# Tuning a nanobody against the strands of a bacterial SHSP domain

How does a flexible loop hold on to a protein's strands? Backbone hydrogen bonds can set its register, but its side chains must then fit among nonpolar residues and the charged groups beside them. That is the problem posed by this bacterial small heat shock protein (SHSP) domain.

Target sequence: MGDLNSLKLRWLHGQLLDAASRHLATFSHVPHSAAWQPAVNAYRCDKCVRICVDLAGVDKSEIDLTIEPGRLRIRGRRSLPEPGAPHGRPVQVLAMEIDYGPFQRDVLLPCGVDVSRVTAEQKNGLLWIDLPLS

Starting nanobody: QVQLQESGGGLVQAGGSLRLSCAASGNISSFLNVGWYRQAPGKEREFVAGILGDRQPSYADSVKGRFTISRDNAKNTVYLQMNSLKPEDTAVYYCAVSNSVTLSGKVRSGYWGQGTQVTVSS

Residues are numbered sequentially along each chain, without an antibody numbering scheme. All structures and binding outcomes here are computed predictions rather than measurements.

In the starting model, the binder's CDR3 loop follows the target from K60 to I67, with backbone hydrogen bonds from binder N99, V101 and L103 and a salt bridge from binder R108 to target D64. CDR1 and CDR2 meet a second target stretch, V115 to A120. Each step makes one or more replacements in the binder and is compared with the current lead, the best design so far.

## Step 1: F31Y

With F31Y in place, predicted binding is about the same as for the starting design. This CDR1 residue only grazes target V115, with or without the added hydroxyl. Nearby, binder L52 takes over from Q56 in contacting target T119. The ring seems too peripheral for a hydroxyl to matter, and F31 stays.

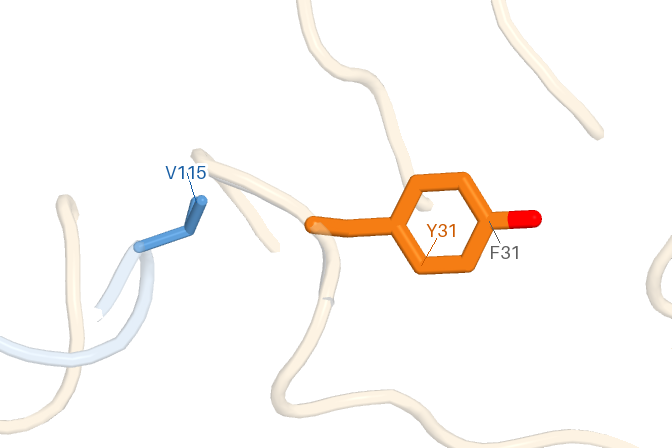
F31Y beside target V115, with the old side chain in gray, the new one in orange and the target in blue. The close-ups each come from a single predicted structure, whose polar contacts are dashed; some don't hold up in repeat predictions, and the text doesn't count them.

## Step 2: V101Y, T102A, L103F and S104D

The takeaway for V101Y, T102A, L103F and S104D is that predicted binding deteriorates sharply. In the lead, V101 and L103 pair with the target backbone, T102 makes only glancing contacts and S104 rests on target S61. The variant has no reliable modelled placement. Two aromatic rings may crowd the paired segment, but no single replacement can be blamed, and none is kept.

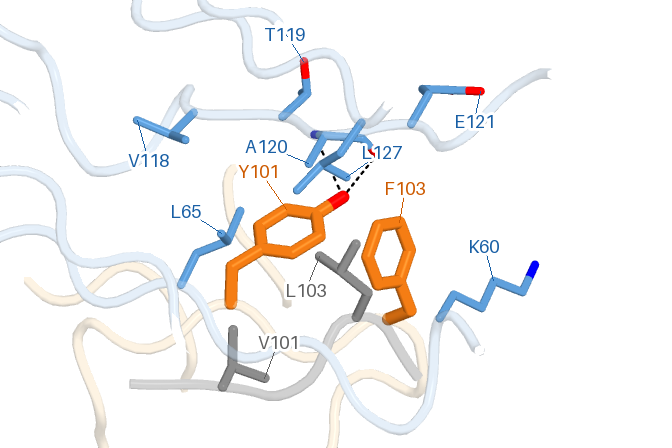
L103F and V101Y among target residues including K60, L65, V118 and L127.

## Step 3: N99I

The affinity predicted for N99I trails far behind that of the current lead. N99 in CDR3 forms a backbone hydrogen bond with target I67, whereas the isoleucine variant finds no dependable pose. A nonpolar neighbor might seem a good match for target I67, but branching next to the backbone may disturb the loop's shape. N99 remains.

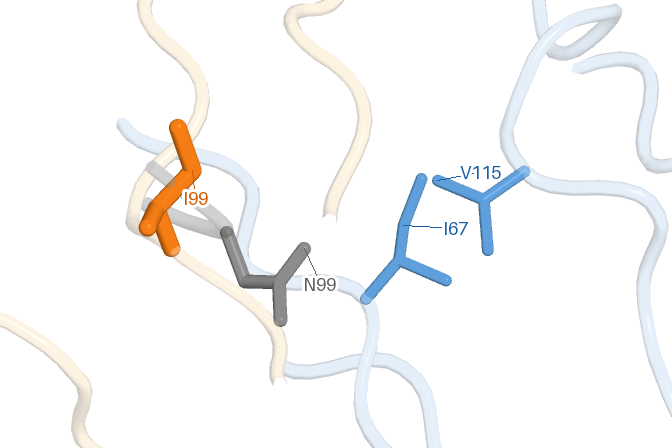
N99I near target I67 and V115.

## Step 4: L32V

Once L32V is made, the binder is expected to grip the target far more loosely. L32 in CDR1 nestles against target L65, I67, V115 and V118, bridging both stretches of the site. With valine, the model cannot settle on a complex. The shorter side chain probably fails to reach this nonpolar cluster, and leucine is retained.

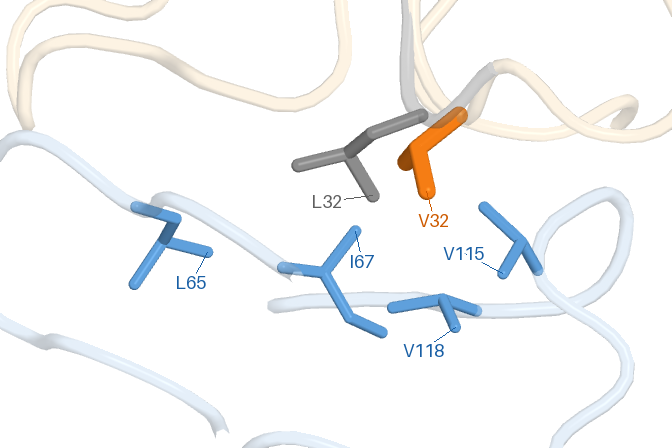
L32V laid onto the earlier design's pose, with target L65, I67, V115 and V118.

## Step 5: V101L

The model suggests that V101L leaves affinity much lower than before. V101 hydrogen-bonds to target L65 through its backbone, which leucine could do in principle, yet no convincing pose emerges. Valine favors strand geometry and takes up less room, so either shape or size may matter. The lead keeps V101.

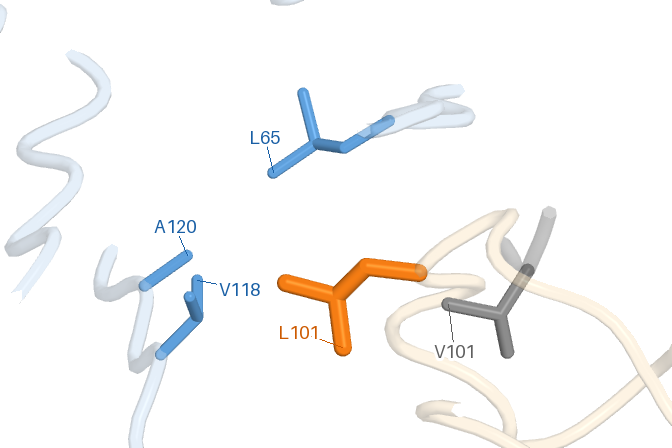
V101L near target L65, V118 and A120.

## Step 6: S104N

With S104N in place, predicted binding is stronger than for the current lead. Both serine and asparagine lie against target S61 at this end of the CDR3 contact. Elsewhere, binder D54 gains contact with target R117, while binder L32 loses target V115. A slightly longer polar group may suit the target's loop, though the contacts give no clear explanation. S104N is carried forward.

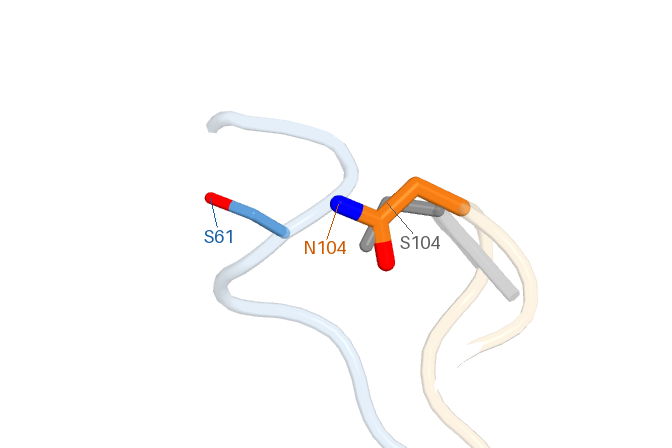
S104N next to target S61.

## Step 7: R55S

For R55S, the takeaway is that predicted binding improves. R55 in CDR2 leans on target T119 but brings a positive charge close to target R117. Serine removes that charge and hydrogen-bonds to the backbone of target A120.

Binder D54 also gains a backbone bond to target V118, while some packing is lost: binder L32 with target L65, L52 with target A120, and D54 with target S116. The new bonds, perhaps helped by reduced repulsion, appear to outweigh those losses. R55S joins S104N in the lead.

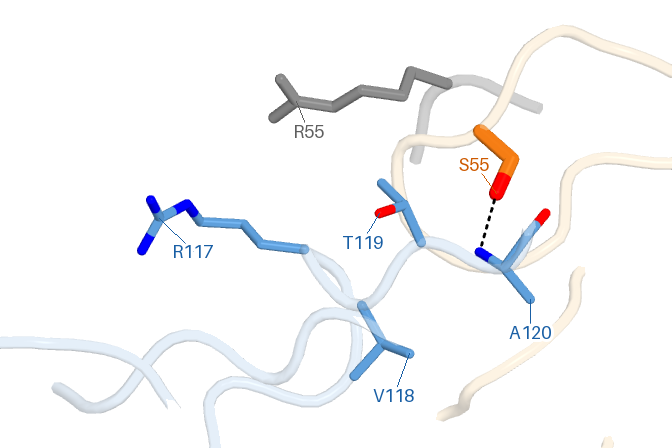
R55S alongside target R117, V118, T119 and A120.

## Step 8: S30P, F31M, N99Y and L103Y

The affinity computed for S30P, F31M, N99Y and L103Y together falls far short of the current lead's. S30 and F31 only brush the target, but N99 engages target I67, and L103 fits against target K60, I63, L65 and L127. The variant cannot be placed with confidence. Bulky tyrosines at two backbone-pairing positions are plausible causes, though the CDR1 changes may contribute. All four are dropped.

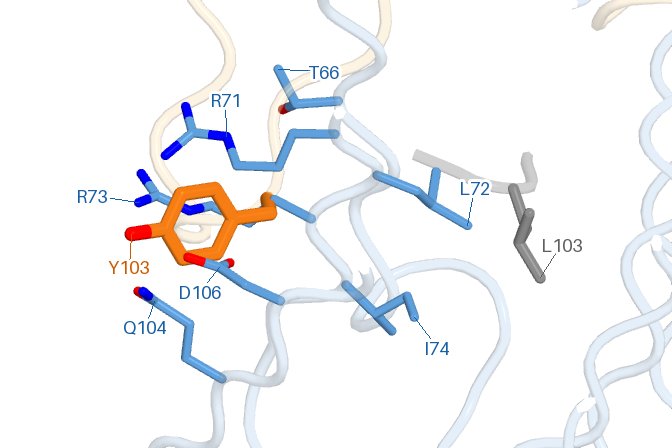
L103Y laid onto the earlier design's pose, with target residues including T66, R71, L72 and I74.

## Step 9: K106R

Once K106R is made, the binder is predicted to hold the target about as tightly as the lead does. Neither side chain makes a lasting target contact from this CDR3 position, and the charge is unchanged. Binder D54 loses its backbone bond to target S116 at no evident cost. The lead is unchanged.

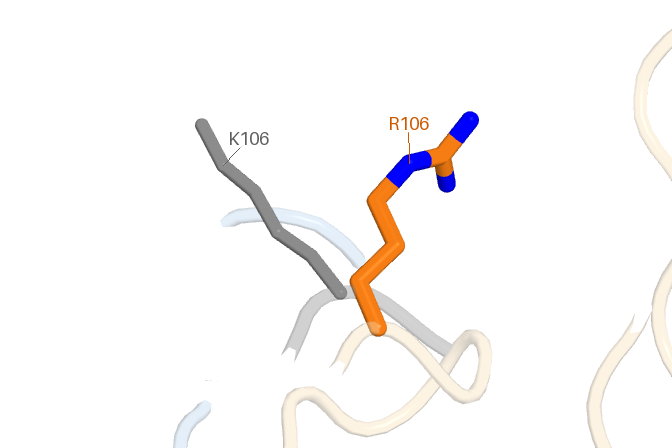
K106R, with no target residue close enough to be drawn.

## Step 10: L52A, G53K, D54N and V101I

The model suggests that L52A, G53K, D54N and V101I leave affinity far lower. In the lead, L52 and G53 skim the target near V118, D54 bonds to the backbone of target S116 and V118, and V101 bonds to target D64 and L65. No trustworthy pose survives. Reshaping CDR2 while enlarging residue 101 may upset both strand contacts, but the effects cannot be separated. The set is discarded.

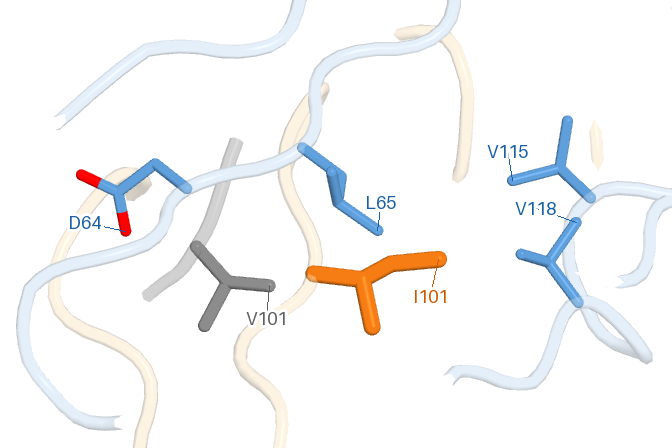
V101I near target D64, L65, V115 and V118.

## Step 11: N104D

With N104D in place, modelled binding is about the same as for the current lead. Aspartate keeps the contact with target S61 and adds one with target K60. Although their charges are opposite, no salt bridge to that lysine appears. The similar size of asparagine and aspartate may matter more than charge here. N104 stays.

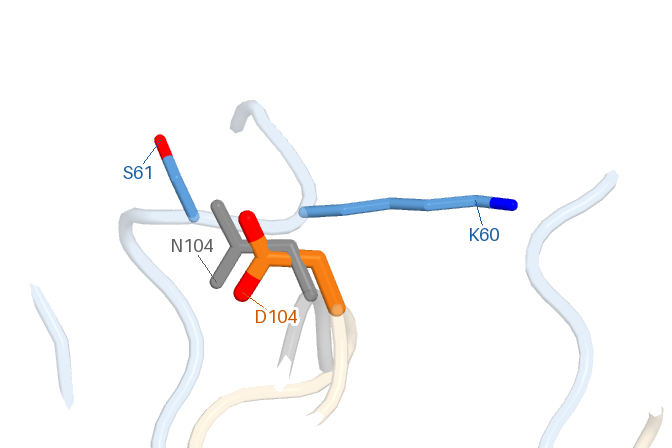
N104D beside target K60 and S61.

## Step 12: S109G

The takeaway for S109G is that predicted binding holds steady. This CDR3 position has no persistent target contact before or after. Glycine allows more backbone freedom, apparently with little consequence here, and the lead retains serine.

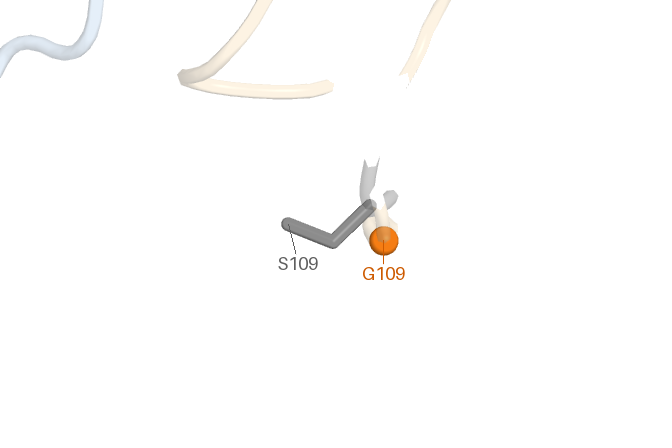
S109G, with no target residue within drawing range.

## Step 13: G53P

The affinity expected with G53P is far below that of the current lead. G53 makes only light contact with target V115, S116 and V118, but it directly precedes the backbone-bonding D54. The proline variant yields no credible complex. Proline's ring probably forbids a CDR2 conformation that glycine allows, so a residue with few contacts can still matter. G53 is kept.

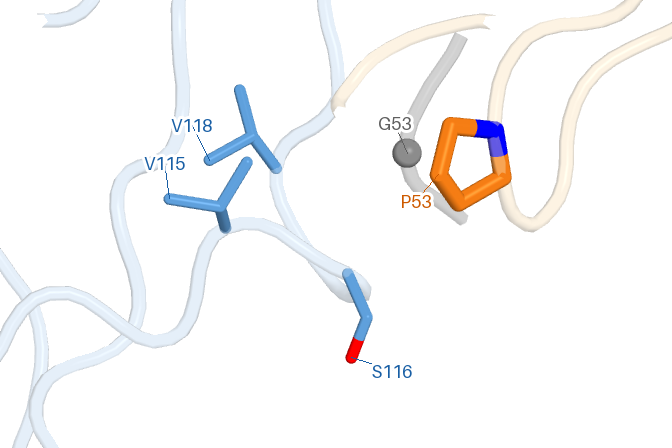
G53P near target V115, S116 and V118.

## Step 14: N33F, D54R, S55V and N99S

Once N33F, D54R, S55V and N99S are made, the predicted grip is much looser than the lead's. Residue 33 in CDR1 makes no steady target contact in either form. R54 keeps the backbone bond to target V118, loses the one to target S116 and places a positive charge near target R117.

V55 trades serine's hydrogen bond to target A120 for packing on target T119. S99 keeps the backbone bond to target I67 but no longer packs against it, while binder L32 regains target L65. Several of these changes could be costly, and none is isolated. The lead stands.

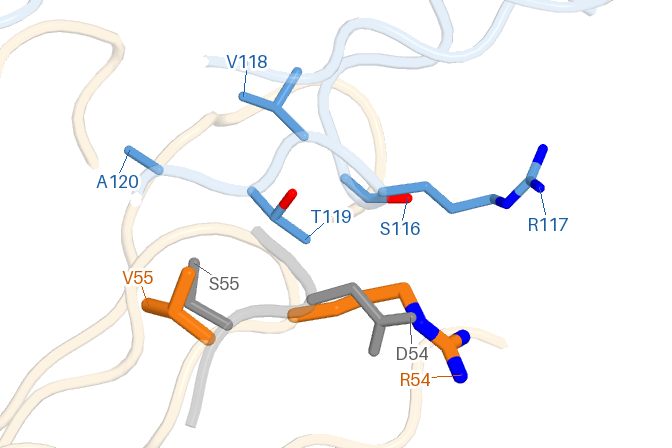
D54R and S55V along target S116 through A120.

## Step 15: N104Y

The model suggests that N104Y leaves affinity much lower than before. Tyrosine touches target S61 just as asparagine does, so the contacts do not explain the drop. Since serine, asparagine and aspartate are all accommodated, a large aromatic ring may simply fit poorly beside this polar loop. The replacement is set aside.

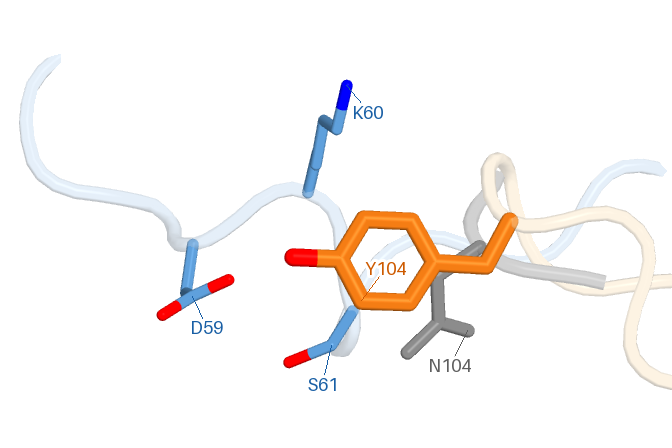
N104Y beside target D59, K60 and S61.

## Step 16: L52P

With L52P in place, predicted binding is far weaker than for the current lead. L52 lies only lightly against target L65, V118 and A120, yet proline leaves the binder without a well-defined pose. Removing a backbone NH and restricting rotation may distort the approach to CDR2. L52 remains.

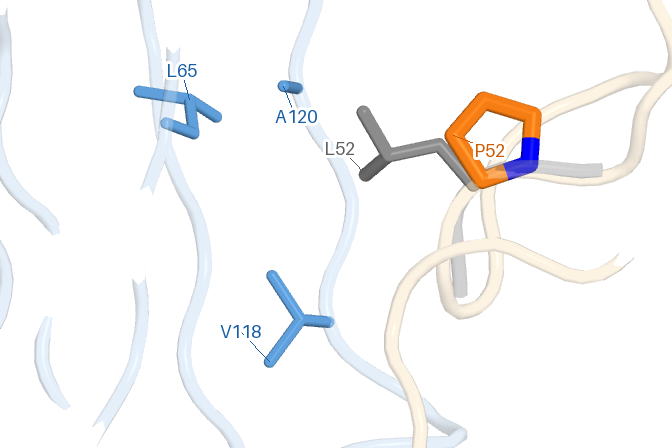
L52P laid onto the earlier design's pose, with target L65, V118 and A120.

## Step 17: N33F, D54R, N104D and K106R

Taking N33F, D54R, N104D and K106R together, predicted binding improves. F33 has no steady target contact. R54 loses the bond to target S116 but keeps the one to target V118, and packs against target R117 despite their like charges. D104 touches target K60 and S61, and R106 now hydrogen-bonds to the backbone of target S61.

N104D and K106R each change little alone, so they may cooperate, or the other pair may supply the gain. N33F and D54R also appear in step 14, which suggests that its drop involves S55V, N99S or the absence of D104 and R106. All four replacements enter the lead, with no individual credit.

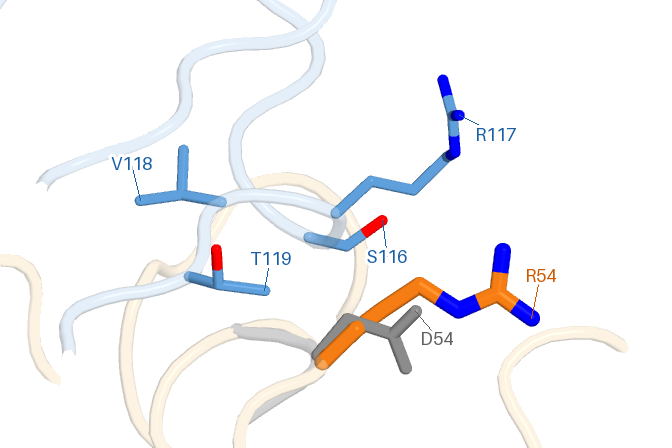
D54R beside target S116, R117, V118 and T119.

## Step 18: S58K

The affinity predicted for S58K roughly equals that of the current lead. S58 in CDR2 has no regular target contact, while lysine brings a positive charge near target K60. Its flexible side chain may limit any repulsion, but it offers no apparent benefit. S58 stays.

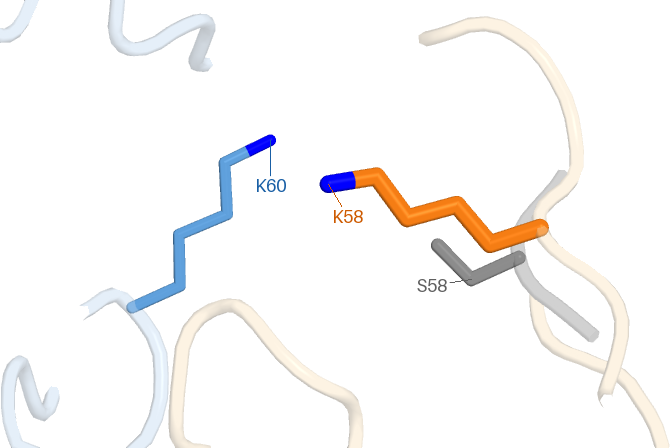
S58K near target K60.

## The resulting design

The best design is the one from step 17, which differs from the start by N33F, D54R, R55S, S104D and K106R. It is predicted to bind far better than the starting nanobody, with a confidently modelled interface.

Final sequence: QVQLQESGGGLVQAGGSLRLSCAASGNISSFLFVGWYRQAPGKEREFVAGILGRSQPSYADSVKGRFTISRDNAKNTVYLQMNSLKPEDTAVYYCAVSNSVTLDGRVRSGYWGQGTQVTVSS

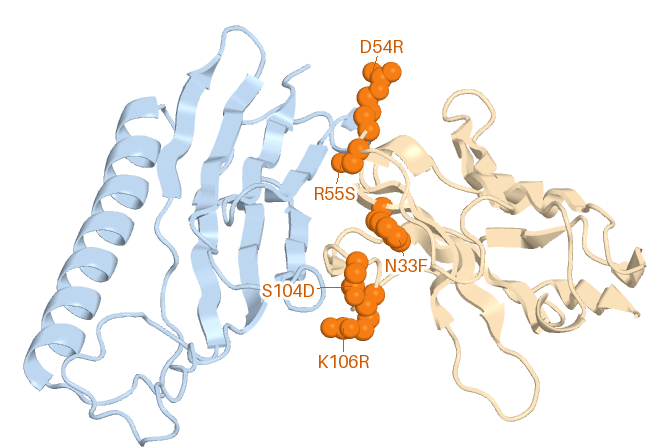
The final complex, with the target in pale blue, the binder in pale orange and the side chains that differ from the start as orange spheres.

## What this target wants from a binder

The predictions favor a CDR3 that pairs with the target backbone from K60 to I67, using binder N99, V101 and L103. Compact valine suits position 101, and leucine at 103 fits against target I63, L65 and L127. Binder S100 bonds to target T66 and binder R108 pairs with target D64, though neither is varied here. In CDR1, position 32 favors leucine's reach toward target I67 and V118.

In CDR2, the models favor a backbone bond from position 54 to target V118 and a small polar serine at 55 for the backbone of target A120. Near target K60 and S61, binder position 104 favors asparagine or aspartate, and R106 adds a hydrogen bond in the final combination.

The predictions argue against proline at binder 52 or 53, valine at 32, isoleucine at 99, larger side chains at 101 and tyrosine at 104. Aromatics at 103 are suspect, though tried only in combinations. Charge alone is a poor guide, since the best design places an arginine beside target R117. Preserving the backbone pairing appears to matter more.